Antibody Fv variants against an ArsR family regulator

The target is an ArsR family transcriptional regulator from Bacillaceae.

Target sequence: MLKKTTAKSLHPYNQLFKMLNDPNRLRILLYLKNEELCVCNLMSLLDMSQPAVSQQLKKLREASLINMRRQNQWKFYRLNDNFPYLDLLMKILNELPDISHEIDALTADGTRVVCTVMER

Starting Fv, with heavy (HC) and light (LC) chains each numbered sequentially: VH: EVQLLESGGGLVQPGGSLRLSCAASGFTFSDFTMSWVRQAPGKGLEWVSSILAVNGPTYYADSVKGRFTISRDNSKNTLYLQMNSLRAEDTAVYYCARLYESPGVDSGAFGVWGQGTTVTVSS VL: QAVLTQPASLSASPGASASLTCTLRSGVNVGDYFIYWYQQKPGSPPQYLLRYGYKNIKQQGSGVPSRFSGSKDASANAGILLISGLQSEDEADYYCMILHNAQYVFGGGTKLTVL

The two are predicted to dock like this:
Amino acid sequence: MLKKTTAKSLHPYNQLFKMLNDPNRLRILLYLKNEELCVCNLMSLLDMSQPAVSQQLKKLREASLINMRRQNQWKFYRLNDNFPYLDLLMKILNELPDISHEIDALTADGTRVVCTVMER
Amino acid sequence: EVQLLESGGGLVQPGGSLRLSCAASGFTFSDFTMSWVRQAPGKGLEWVSSILAVNGPTYYADSVKGRFTISRDNSKNTLYLQMNSLRAEDTAVYYCARLYESPGVDSGAFGVWGQGTTVTVSS
Amino acid sequence: QAVLTQPASLSASPGASASLTCTLRSGVNVGDYFIYWYQQKPGSPPQYLLRYGYKNIKQQGSGVPSRFSGSKDASANAGILLISGLQSEDEADYYCMILHNAQYVFGGGTKLTVL
């Protein structure tokens, strides 16, 4: 009898795809692919309230796709580089349209500076 | 102070077995993914196995699949590596390593290392 | 085919810069990975140095001087560890690592000699 020796479960992949199957979470991941961002930057980029953005960030954190760090009063978010299937996630994100110009536009109009950690 | 202390290394004949232990202190052990990384004499680093927090899945390098079993006892703050069907190529210093340098969000995959325990497989 | 390839040795003068490369094999695109770097001195376990993912996303290990930095060379499909202002204490073995298909994969290591 041929033993199946491949993937133990599809559940981790299903969880990843469920997180990607939301326009706002997908945009958050695309922004965070390029740099660490704070909540207020994400609010501006998504045109969403802080509670709404925070809810999406909580889901992504619970799925282990992003990490958070605190600095003073600000929370900064980035991709979780120890997510076991990060290489699959990055391959997917790298095939999607590049929206990094939206971050550049935010920087150009000065909105980005309020949430960015200033170098001393 | 965060510490990892390996034990259980020694001399064993090919085909034999050993169990390595790694005693952890100074942190909430169950919160962290733990790993074994080995280094043969005069050679580079080779990841062996990982067990994710808290009772997460286990992962193995192809070179040890079916022969080695990683486990943890969170009540004893101890990581284990059961090594069976040992071969000469398994001769190495075996390091216990903790994922991340600190609790919370950190990007240093193997941020804390033990001093290692030596396994020699020879007739 | 090894997933990661590093030159076995590299020499550079004190005060100069050393550029250590970590080349990914064909079909494994450096753009899809964070590249982790470790330093190991004789008789000691490895120590985490830093990781590099994308521009403005890097993480120094605790106590690692800012003269250590990471980057990627997309045309060479490689991660780069740059050590500027080389000091004699930087003489060590350097390893790169990636998380590939749920497995941690190390390069073969580069022995850096400072002379």

Every structure and binding outcome here is a computed prediction, and none is measured in an assay.

1. LC L99, in CDR-L3, rests against N82 and P84 in a target loop. Is LC L99->F positive, negative or null for affinity? Prediction: Strongly negative, most likely. The variant has no reliable modelled pose, so its contacts are unknown. An aromatic ring may be too bulky for the space beside the loop. The starting design stays.

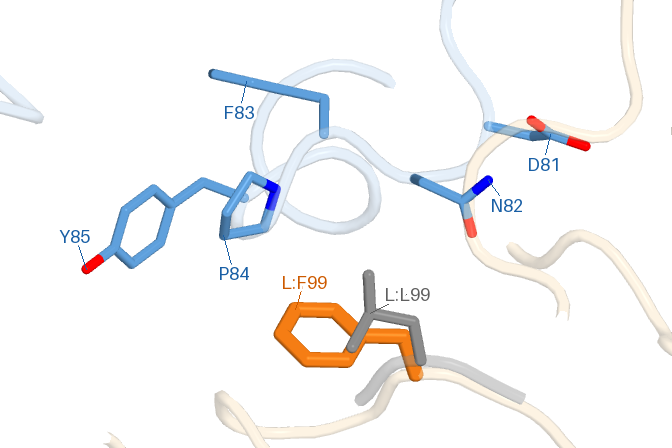
LC L99->F laid onto the earlier pose, with the old side chain gray, the new one orange and target residues D81 to Y85 blue. These views use one predicted model apiece and draw its polar contacts as dashes; some don't hold up in repeat predictions, and the text doesn't count them.

2. LC D32, in CDR-L1, lies against K91 and hydrogen bonds to N94 on a target helix. Relative to the best design so far, is the LC D32->F variant a tighter or a looser binder? Prediction: Far looser. The Fv can no longer be placed with confidence. Phenylalanine offers neither a side-chain hydrogen bond nor a negative charge beside the lysine, which probably accounts for the loss. The replacement is dropped.

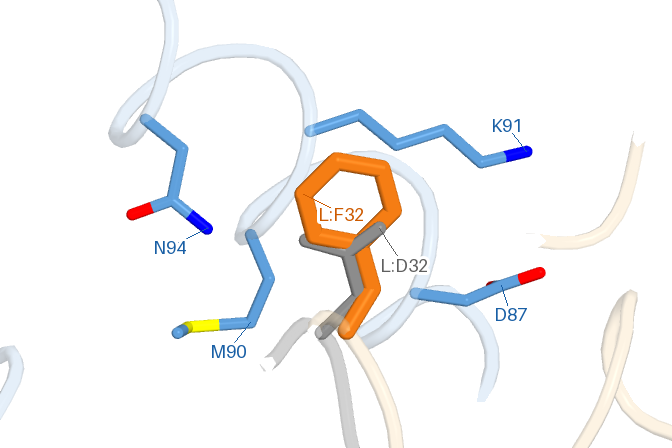
LC D32->F with target D87, M90, K91 and N94.

3. LC F34, in CDR-L1, touches target D81 and L86. Does LC F34->Y do anything to binding at all? Prediction: Not really, it is about neutral. The tyrosine keeps the contact with target L86 but not with D81, and the pose shifts. Either ring seems able to cover the leucine, with no evident benefit from the hydroxyl. LC F34 stays.

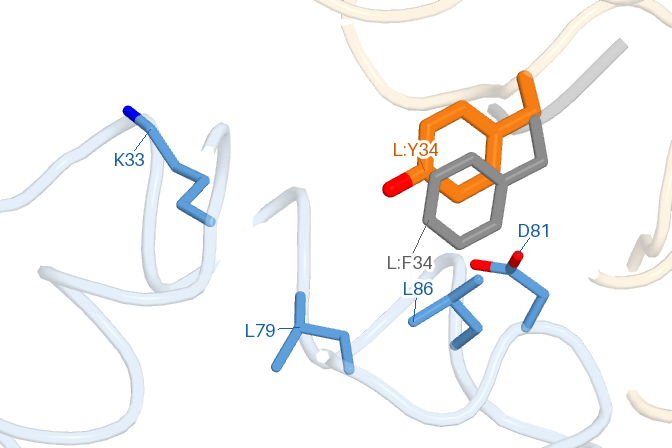
LC F34->Y with target K33, L79, D81 and L86.

4. The framework residue LC R51 presses against target D81 and forms a salt bridge with it, while sitting near the like-charged target R78. Would LC R51->P bind better or worse than the best design so far? Prediction: Much worse. No dependable pose emerges. Proline gives up the salt bridge and may distort the framework, costs that apparently outweigh any relief from repulsion. The arginine is kept.

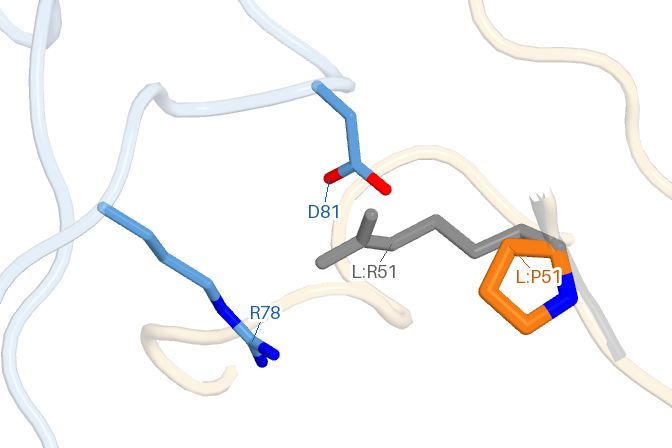
LC R51->P laid onto the earlier pose, with target R78 and D81.

5. LC L99->T puts a small polar residue in place of the leucine that meets target N82 and P84. Is its effect on affinity positive, negative or null? Prediction: Negative, most likely, and by a wide margin. The modelled complex is too uncertain to show contacts. Since both larger phenylalanine and smaller threonine fare badly, this spot seems to need a nonpolar side chain of leucine's size and shape. LC L99 remains.

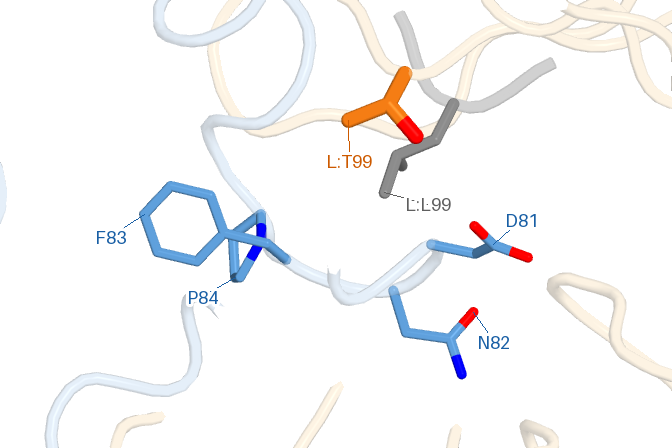
LC L99->T with target D81, N82, F83 and P84.

6. HC V105, in CDR-H3, only grazes R78 on a target strand. Does HC V105->T make a tighter or a looser binder? Prediction: Neither; affinity roughly matches the best design so far. Threonine makes no lasting contact with the target. Exchanging similarly shaped side chains at so marginal a contact plausibly changes little, and the valine stays.

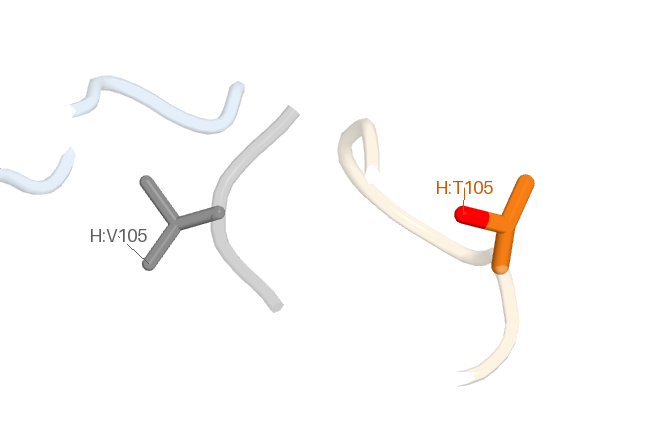
HC V105->T with the old binder laid onto the new pose and no target residue near enough to draw.

7. LC I57, in CDR-L2, leans on target N34 and E35. Does LC I57->N have any effect on binding? Prediction: Yes, it strengthens it. The asparagine hydrogen bonds to the backbone of target K33. Elsewhere, LC N56 comes against target E35, and LC Y104 gains a hydrogen bond to target N82. A compact amide may suit this polar helix end better than isoleucine, although the other new contacts could also contribute. This variant becomes the best design so far.

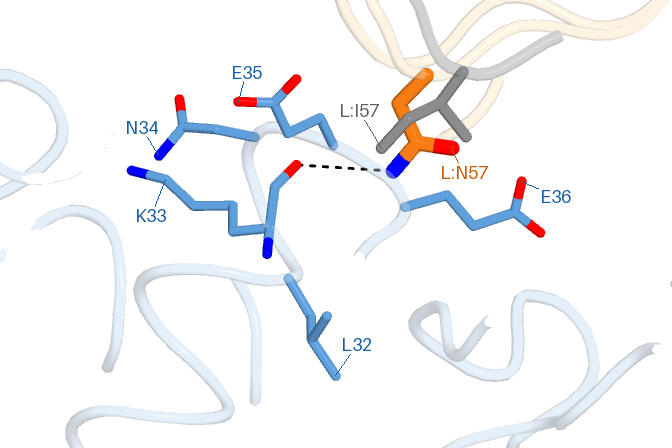
LC I57->N with target L32, K33, N34, E35 and E36.

8. HC P103, in CDR-H3, has no consistent contact with the target. Would the HC P103->D variant bind better or worse than the best design so far? Prediction: Better. The aspartate reaches R69 on a target strand and lies against it. A negative charge near arginine is a plausible reason, though no salt bridge is seen, and removing proline may also let the loop adjust. The replacement is carried forward.

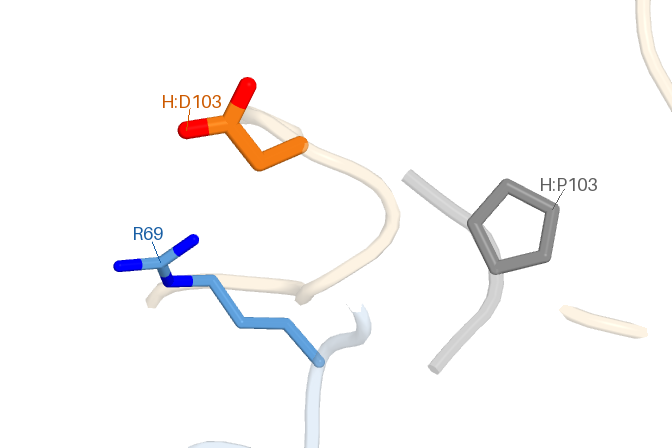
HC P103->D beside target R69, with the old binder laid onto the new pose.

9. LC N57 now hydrogen bonds to the backbone of target K33. How does LC N57->G rate for affinity: positive, negative or null? Prediction: Heavily negative, most likely. Glycine holds no stable contact with the target, and LC Y54 loses its contact with target K33 as well. Having no side chain here may leave CDR-L2 too flexible to settle against the helix. LC N57 is retained.

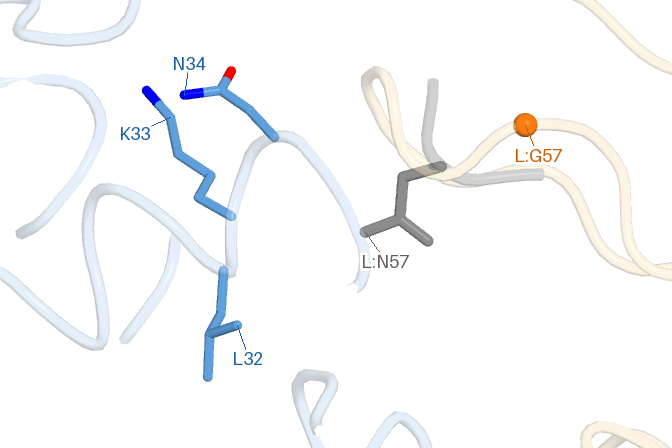
LC N57->G with target L32, K33 and N34.

10. HC L99, in CDR-H3, sits against target N82. Compared with the best design so far, does HC L99->F bind more tightly or more loosely? Prediction: Neither; affinity is about level. Phenylalanine touches the same target asparagine. There seems to be room for a ring here, unlike at LC position 99, but the added bulk finds no new partner. HC L99 stays.

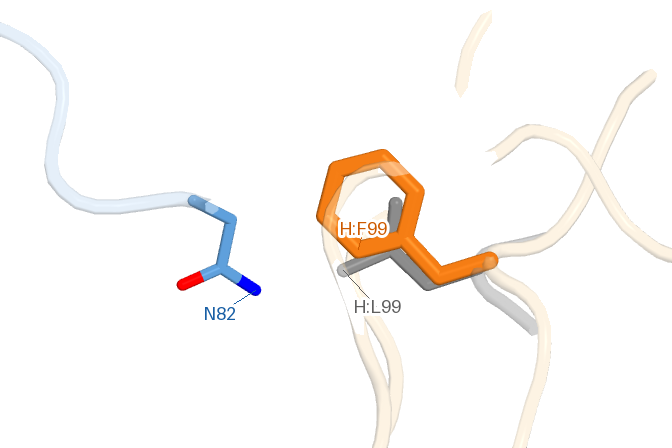
HC L99->F with target N82.

11. HC L52, in CDR-H2, makes no sustained contact with the target. Does HC L52->Y change binding at all? Prediction: Yes, it strengthens it. Tyrosine hydrogen bonds to both the backbone and the side chain of target N82, and nestles against target N82 and P84. Its longer reach probably bridges a gap that leucine leaves open, giving the target loop both a flat surface and a polar partner. The replacement joins the best design so far.

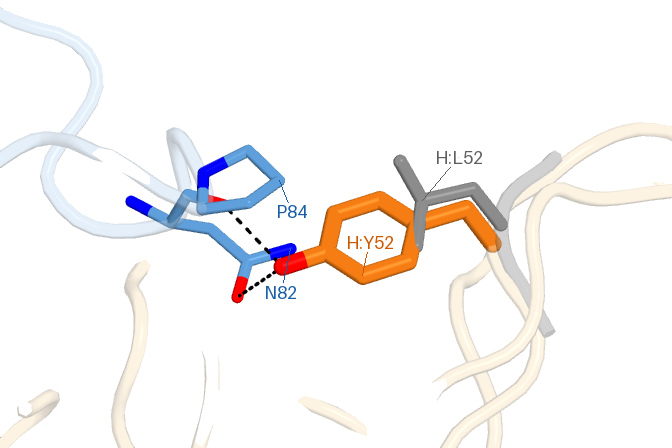
HC L52->Y with target N82 and P84.

12. LC Y54, in CDR-L2, at this stage lies against target K33 and M90. Would LC Y54->Q bind better or worse than the best design so far? Prediction: Neither; about the same. Glutamine stays in touch with target K33 but not M90, while HC T33 gains a hydrogen bond to target N82. The methionine contact may be dispensable, or the new bond may offset its loss. The tyrosine is kept.

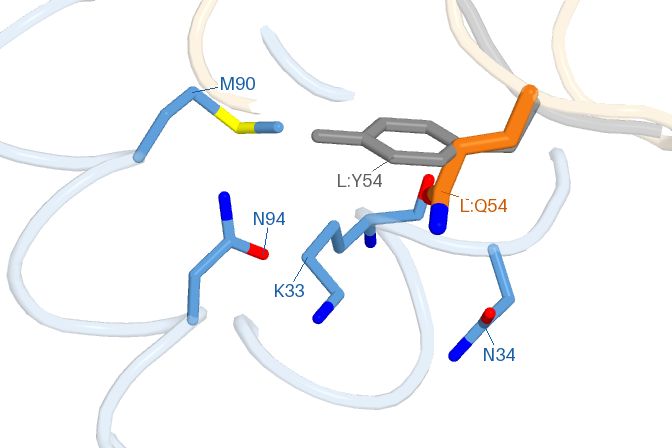
LC Y54->Q with target K33, N34, M90 and N94.

13. LC N101, in CDR-L3, hydrogen bonds through its backbone to target D87. Is LC N101->D positive, negative or null for affinity? Prediction: Null, most likely. Aspartate makes the same bond. Because the main chain supplies the contact, the side chain seems to matter little, even when it brings negative charge toward an acidic target residue. LC N101 remains.

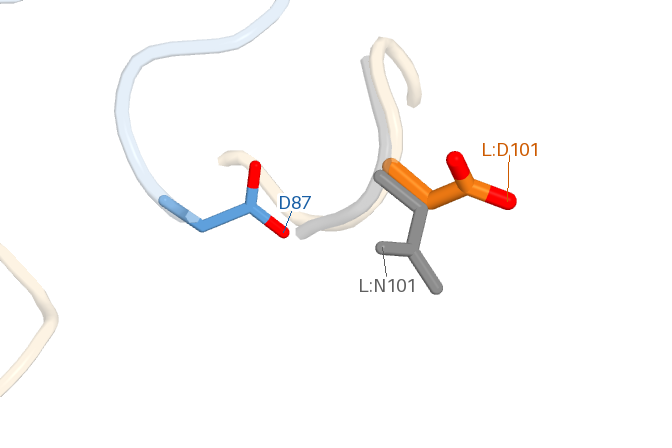
LC N101->D with target D87.

14. LC H100, in CDR-L3, just brushes target D87. Is the LC H100->Y variant a tighter or a looser binder than the best design so far? Prediction: Neither; the two are comparable. Tyrosine's contact with target D87 is equally faint, and HC V105 loses its contact with target R78. The larger ring appears too peripheral to add anything, and it is not carried forward.

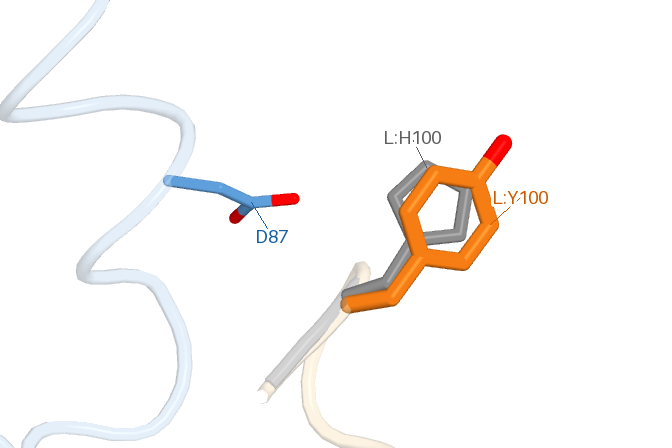
LC H100->Y with target D87.

15. LC N57->V puts a small branched side chain in place of the amide bonded to the backbone of target K33. Does it do anything to binding? Prediction: Not really, it is roughly neutral. Valine rests on target E36 instead, and HC S107 loses its hydrogen bond to target D81. The bond to target K33 therefore looks dispensable, at least with HC Y52 present. A compact side chain may be what counts, although the contacts do not fully explain why valine matches asparagine when isoleucine falls short. LC N57 stays.

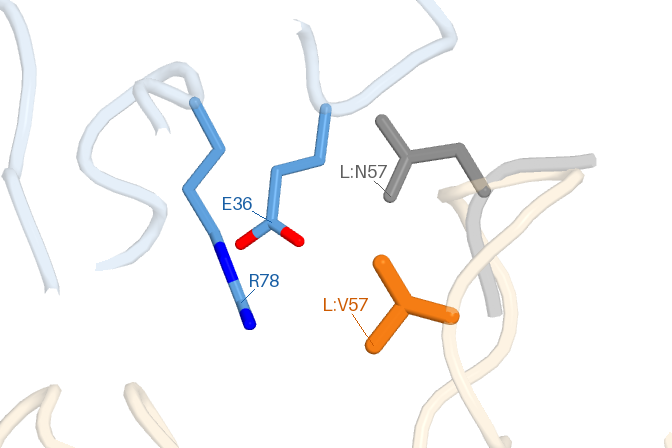
LC N57->V with target E36 and R78, the old binder laid onto the new pose.

The best design overall carries LC I57->N, HC P103->D and HC L52->Y. It is predicted to bind far better than the starting design, and its interface is modelled with confidence.

Final Fv sequence: VH: EVQLLESGGGLVQPGGSLRLSCAASGFTFSDFTMSWVRQAPGKGLEWVSSIYAVNGPTYYADSVKGRFTISRDNSKNTLYLQMNSLRAEDTAVYYCARLYESDGVDSGAFGVWGQGTTVTVSS VL: QAVLTQPASLSASPGASASLTCTLRSGVNVGDYFIYWYQQKPGSPPQYLLRYGYKNNKQQGSGVPSRFSGSKDASANAGILLISGLQSEDEADYYCMILHNAQYVFGGGTKLTVL

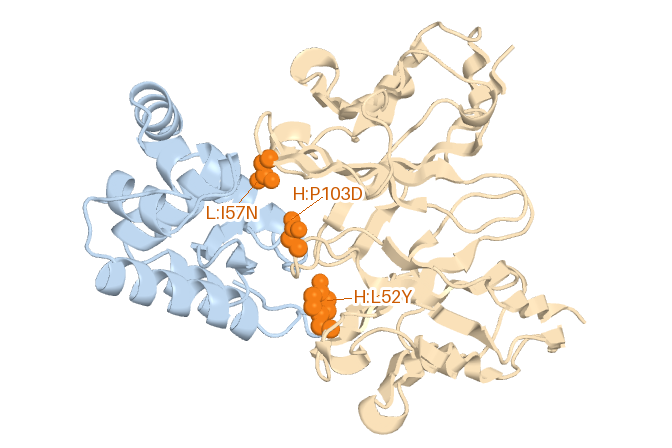
The whole final complex, with the target pale blue, the binder pale orange and the side chains that differ from the start as orange spheres.

What does this target want from a binder? The predictions favor close, largely polar contact with the target loop from D81 to Y85. Target D81 takes a salt bridge from LC R51 and hydrogen bonds from LC Y36, HC S107 and the backbone of HC G108. Target N82 and P84 are best served by leucine at LC 99 and by tyrosine at HC 52, which supplies both packing and hydrogen bonds.

Around that loop, the predictions favor aspartate at LC 32, facing target K91 and N94, and a compact side chain such as asparagine or valine at LC 57. They also favor aspartate over proline at HC 103, although its contact with target R69 is not a steady feature of the final complex. LC 34 accepts phenylalanine or tyrosine, and HC 99 leucine or phenylalanine, while the replacements at LC 54, LC 100, LC 101 and HC 105 make little predicted difference. The choices to avoid, on these predictions, are phenylalanine or threonine at LC 99, phenylalanine at LC 32, proline at LC 51 and glycine at LC 57.